Engineer: The target is a cupin from Pseudomonadota: MHEGLPTATASPTCRVLRASDPALAEQGVFYASGISAQTTGATGLSLHRVTIPPGGLARPHLHAAHETAIYALTGTSKVWYGAALEHHEVVAAGDFLYIPAGMPHQPYNDGAEPAVVLVARTDPNTQESVVLLPELDHLHG

The starting binder is a nanobody, numbered sequentially: EVQLVESGGGLVQTGDSLRLSCAASGSIDGFFLIAWFRQAPGKQRELVARVNRGGGTSYADFAKVRFTISRDTAKQTVYLQMSSLRPEDTAVYYCAVLLKKGLYWGQGTQVTVSS

Analyst: All structures and binding effects here are computed predictions, not measurements.

Engineer: Might the binder's F32T, L99I variant be expected to bind more poorly?

Analyst: Yes, far poorer binding is expected. Binder Phe32 rests against target Leu24, Glu26 and Gly28, while binder Leu99 only grazes that leucine. The variant has no reliable pose, so blaming threonine's smaller surface is a guess. The starting design remains the reference.

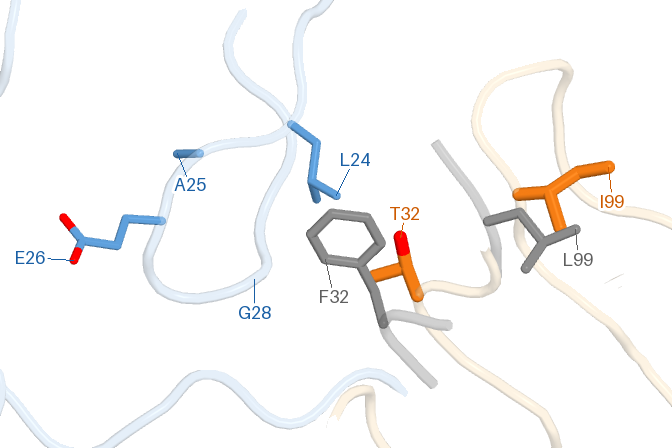
F32T and L99I, old side chains gray and new orange, with target Leu24, Glu26 and Gly28 in blue. In every panel, a dashed line is a polar contact in that particular model; a bond that most other predictions lack is treated as absent in the text.

Engineer: Briefly, what is the expected effect of N52D with G56F?

Analyst: They should enhance binding, and both enter the reference. Binder Asn52 touched target Leu57 and hydrogen-bonded to the backbone of target Gly141, which binder Gly56 grazed. Neither replacement makes a lasting contact, so the benefit may be indirect. Binder Phe37 gains target Gly111, and binder Leu47 gains target Gly55 and a backbone hydrogen bond with Asp110. Binder Arg50 loses its salt bridge to that aspartate, and binder Trp105 leaves target Pro54.

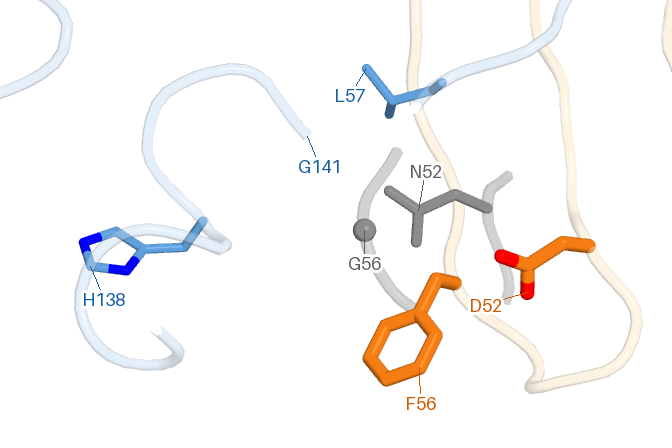
G56F and N52D with target Leu57, His138 and Gly141.

Engineer: Does the binder bind better with F32N and R50K?

Analyst: No, it is predicted to be far worse. Binder Phe32 touches target Leu24, while binder Arg50 lies against target Leu57 and hydrogen-bonds to the Gly55 backbone. Lysine keeps the charge but may miss that bond, though no dependable pose shows this.

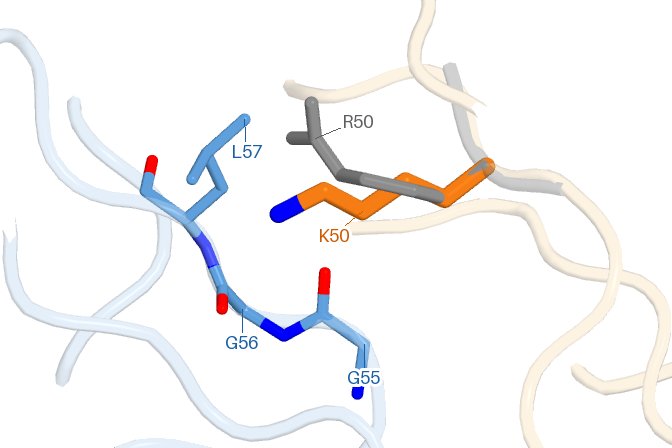
R50K on the earlier pose, with target Gly55 and Leu57.

Engineer: Were the binder to carry R50M and L98N, how would it fare?

Analyst: Likely far worse than the reference. Methionine cannot donate binder Arg50's side-chain hydrogen bond, and polar asparagine replaces binder Leu98 against nonpolar target Phe30 and Pro53. Either could be responsible.

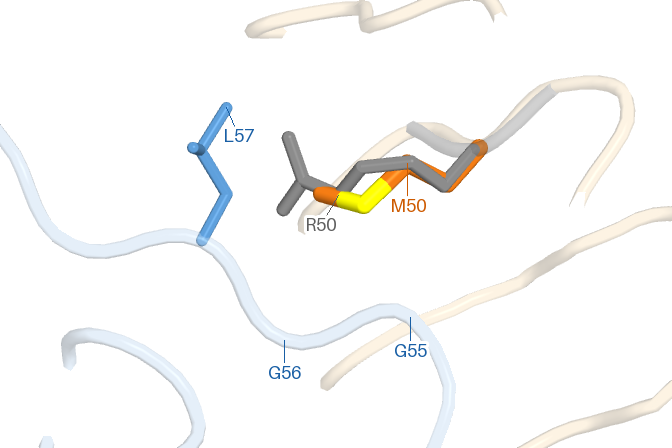
R50M on the earlier pose, with target Gly55 and Leu57.

Engineer: Might L33D, R53T and T57I weaken binding?

Analyst: Yes, a large drop is predicted. Binder Leu33 covers target Gly55, whereas binder Arg53 has no stable partner and binder Thr57 only brushes target Gly141. Burying aspartate's charge against the target backbone is a plausible cost.

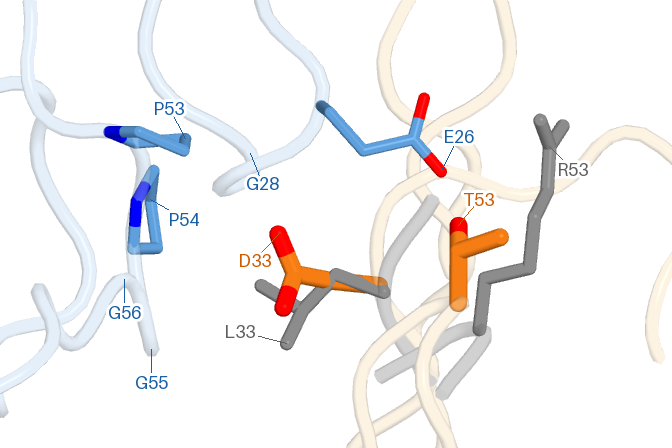
L33D and R53T on the earlier pose, with target Glu26 and Gly55.

Engineer: In short, what should L33V, R50N and L98M do?

Analyst: They are expected to diminish binding greatly. Shorter side chains at binder positions 33 and 50 may no longer reach target Gly55 and Leu57. Methionine's own effect beside target Phe30 and Pro53 cannot be separated out.

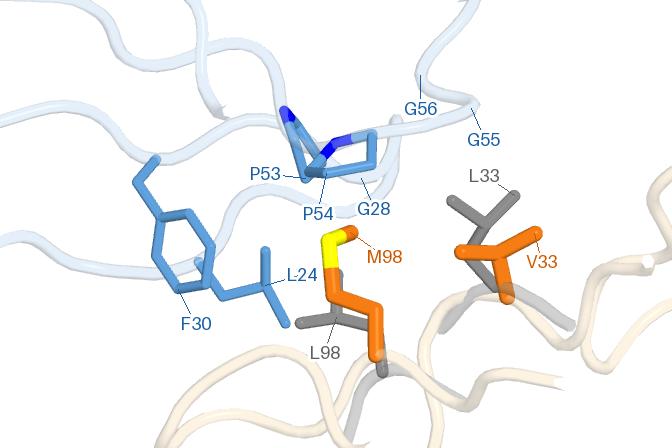
L98M and L33V on the earlier pose, with target Phe30, Pro53 and Gly55.

Engineer: Is binding better with D29S, I34L and S58E?

Analyst: No, it is modelled as much worse. Binder Asp29 and Ile34 lack persistent target contacts, but binder Ser58 hydrogen-bonds to the target's His140 backbone and touches Gly141. Glutamate may be too long there, and lacks serine's hydroxyl donor.

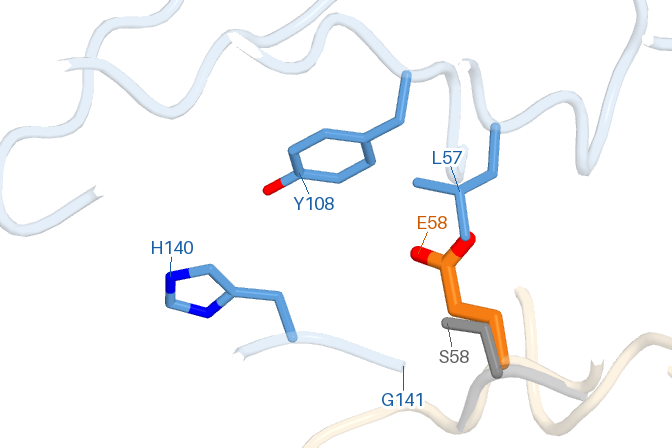
S58E on the earlier pose, with target His140 and Gly141.

Engineer: How would a binder carrying I34M and F56V compare?

Analyst: Likely far below the reference. Neither original residue steadily touches the target, so the contacts do not explain this round.

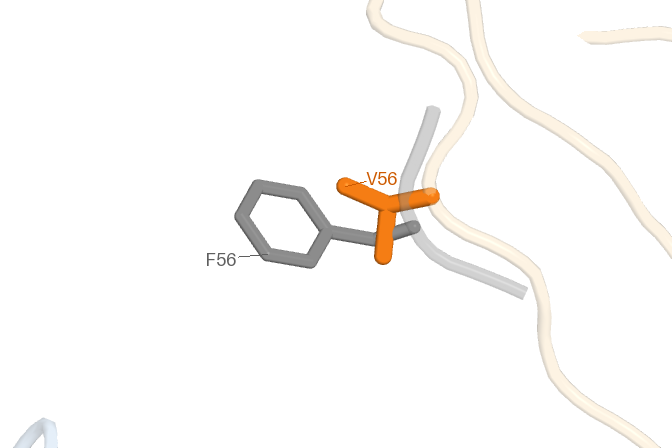
F56V on the earlier pose, with no target residue near enough to draw.

Engineer: Might R50G, L98G and L103G give poorer binding?

Analyst: Yes, far poorer binding is expected. The glycines strip away side chains that meet target Gly55 and Leu57, Phe30 and Pro53, and Pro54, respectively. They may also loosen the binder's backbone.

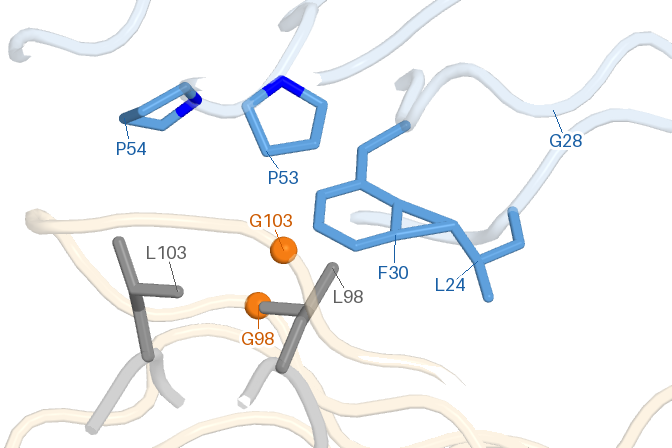
L98G and L103G with target Phe30, Pro53 and Pro54.

Engineer: For my report, what is the expected effect of L33F and S58E?

Analyst: Binding should diminish sharply. Phenylalanine may crowd target Gly55, where binder Leu33 fits, and glutamate again removes the hydroxyl that bonds to target His140. Neither substitution is isolated.

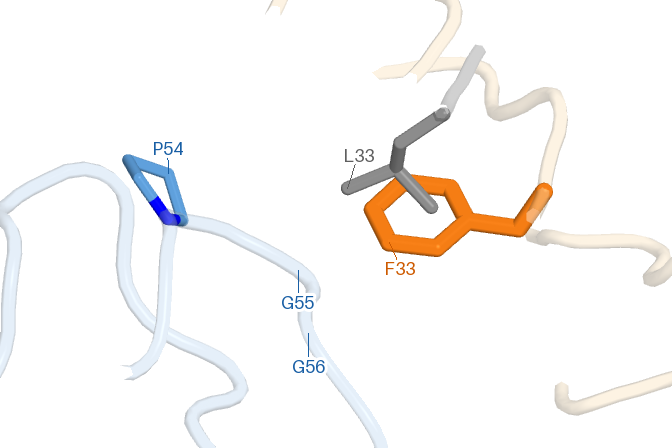
L33F with target Pro54, Gly55 and Gly56.

Engineer: Does the binder do better with F32D, F56Y and L98M?

Analyst: Yes, better binding is predicted, and this becomes the reference. Where binder Phe56 had no stable partner, Tyr56 nestles against target Leu57, Arg59, Asp137 and Gly141, hydrogen-bonding to Gln106 and the Asp137 backbone. Its hydroxyl plausibly anchors the ring in this partly polar site, although the substitutions share the credit. Binder Asp32 gives up phenylalanine's contact with target Leu24, while binder Met98 keeps target Phe30 and Pro53.

Elsewhere, binder Leu33, Arg50 and Trp105 gain packing against target Pro53, Gly55 and Pro54, respectively, and binder Leu47 loses its backbone bond to target Asp110.

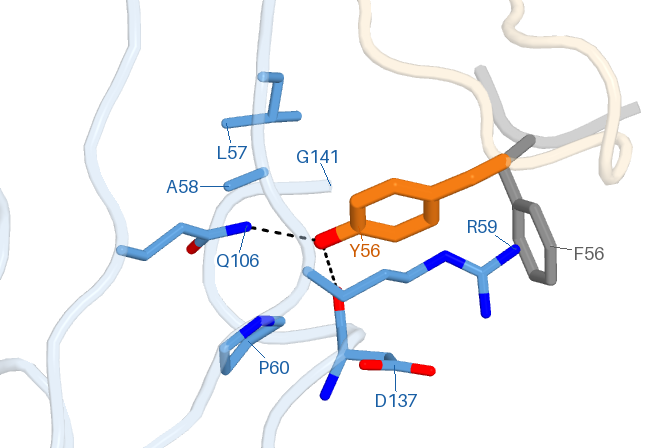
F56Y with target Leu57, Arg59, Gln106, Asp137 and Gly141.

Engineer: Were it to carry L33F, Y56N and M98L, how would it fare?

Analyst: Likely much worse than the reference. Asparagine probably cannot span binder Tyr56's site, and phenylalanine may crowd target Pro53 and Gly55. Leucine served at binder position 98 in earlier references, making it a weaker suspect.

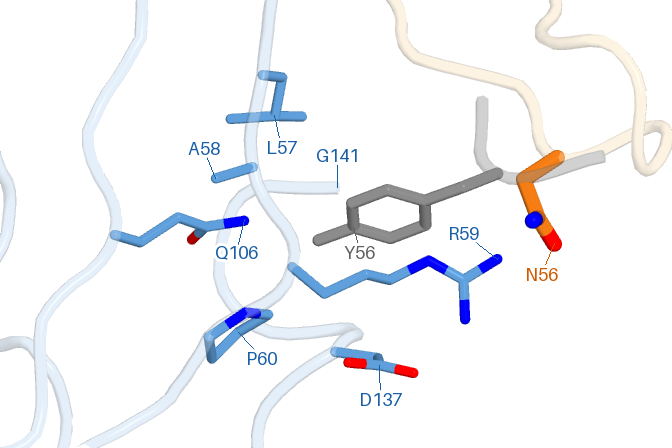
Y56N on the earlier pose, with target Gln106 and Asp137.

Engineer: Might the Y56D, G102S variant bind more poorly?

Analyst: Yes, it should bind far more poorly. Aspartate removes binder Tyr56's ring and could be repelled by target Asp137. Binder Gly102 only skims target Val29 and Phe30, so serine's part is unclear.

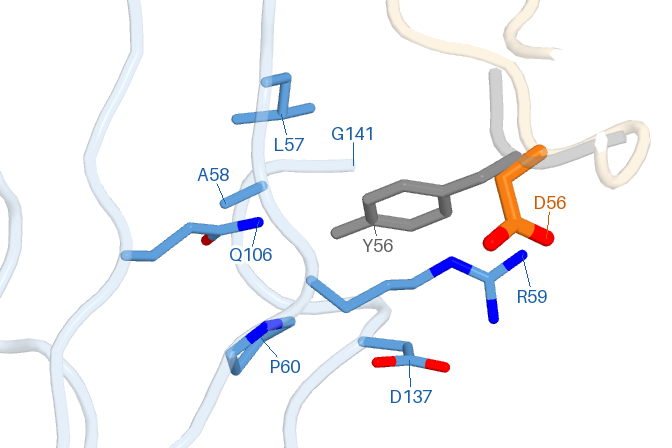
Y56D on the earlier pose, with target Arg59 and Asp137.

Engineer: What is the short answer for R50K with S58W?

Analyst: They are expected to diminish binding severely. Binder Arg50 now hydrogen-bonds to the backbones of target Gly55 and Leu57, which lysine may struggle to bridge without arginine's broad guanidinium group. Tryptophan may not fit binder Ser58's place beside target His140 and Gly141.

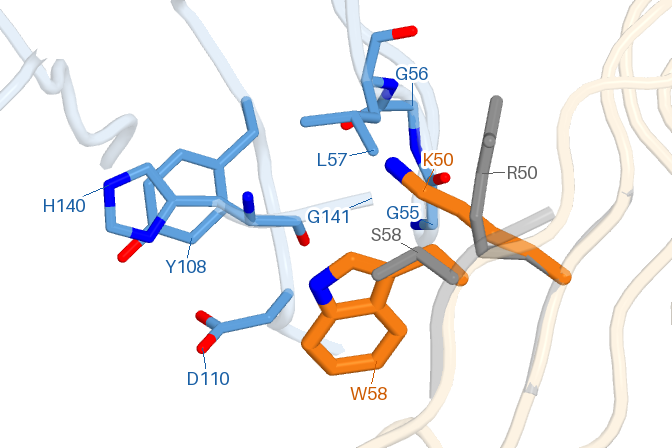
R50K and S58W on the earlier pose, with target Gly55, Leu57 and His140.

Engineer: Does binding improve with Y56H and G102R?

Analyst: No, it is computed to be far worse. Histidine is aromatic and polar, but may fall short of tyrosine's bonds to target Gln106 and Asp137. Arginine also adds bulk near target Val29 and Phe30.

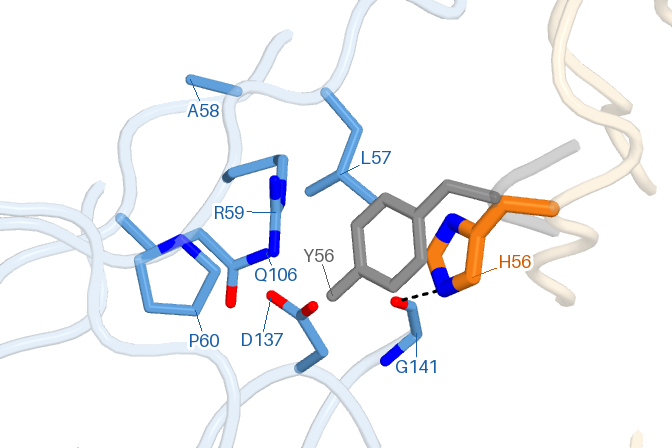
Y56H with target Leu57, Gln106 and Asp137.

Engineer: How would the binder fare with R50Y and Y56L?

Analyst: Likely far worse than the reference. Leucine's side chain cannot hydrogen-bond to target Gln106 or Asp137, and tyrosine probably cannot reproduce binder Arg50's hold on the target backbone.

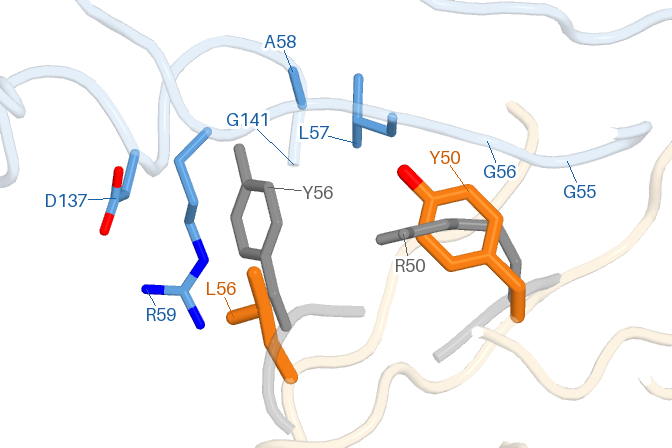
Y56L and R50Y on the earlier pose, with target Gly55, Leu57 and Asp137.

Engineer: Might Y56D with M98I be expected to weaken binding?

Analyst: Yes, a large loss is predicted. Aspartate again sacrifices binder Tyr56's ring and hydroxyl. Isoleucine, branched near the backbone, may also fit target Phe30 and Pro53 less readily than flexible methionine.

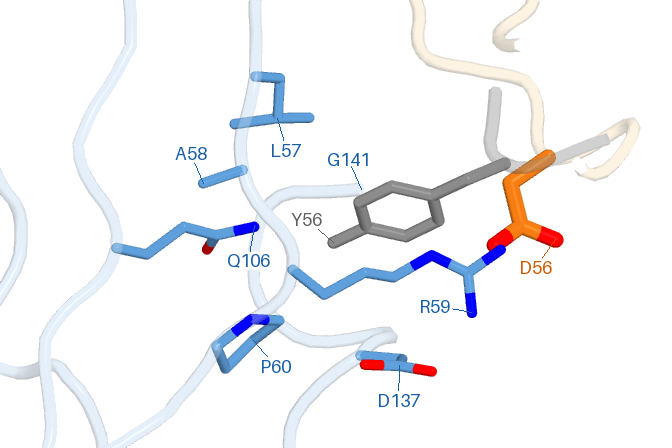
Y56D on the earlier pose, with target Gln106 and Asp137.

Engineer: What effect should I report for L33F, Y56T and M98L?

Analyst: Greatly diminished binding is expected. Threonine has a hydroxyl, but probably too little reach for target Gln106 and Asp137. Altered packing around target Phe30, Pro53 and Gly55 could contribute. As with every rejected variant, there is no trustworthy pose, so these reasons are inferences.

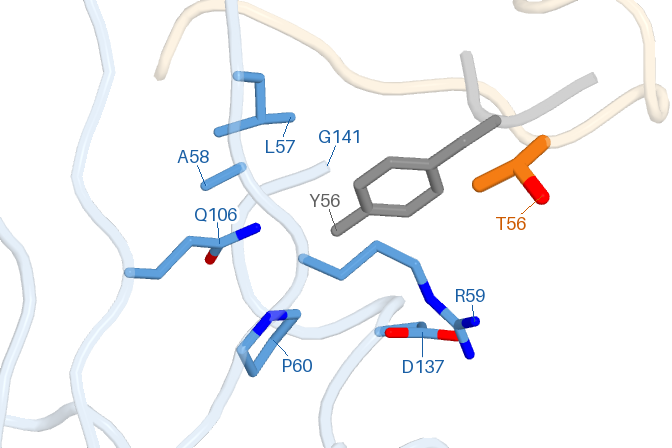
Y56T with target Leu57, Gln106 and Asp137.

Engineer: Which design is best overall?

Analyst: The one carrying F32D, N52D, G56Y and L98M, predicted to bind far better than the start: EVQLVESGGGLVQTGDSLRLSCAASGSIDGFDLIAWFRQAPGKQRELVARVDRGGYTSYADFAKVRFTISRDTAKQTVYLQMSSLRPEDTAVYYCAVMLKKGLYWGQGTQVTVSS

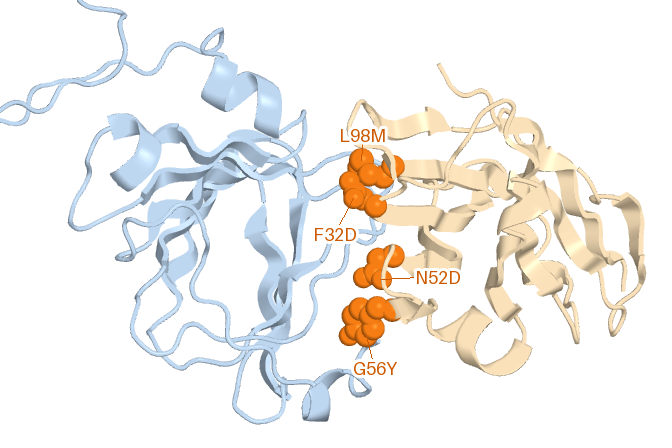
The final complex, target pale blue and binder pale orange, with side chains that differ from the start as orange spheres.

Engineer: What does this target want from a binder?

Analyst: The predictions favor hydrogen bonds to its backbone: binder Arg50 to target Gly55 and Leu57, small binder Ser58 to target His140, binder Lys100 to target Glu26, and binder Tyr56 to target Asp137. That long, polar aromatic also bonds to target Gln106.

They also favor nonpolar packing, with binder Leu33, Met98, Leu103 and Trp105 covering target Phe30 and the Pro53 to Gly55 loop. Binder framework residues Phe37, Arg45 and Leu47 meet target Asp110 to Ala112.

Variants that replace binder Arg50, shorten Tyr56, enlarge Ser58 or alter Leu33 are all disfavored and best avoided, though each of those substitutions appears only alongside others.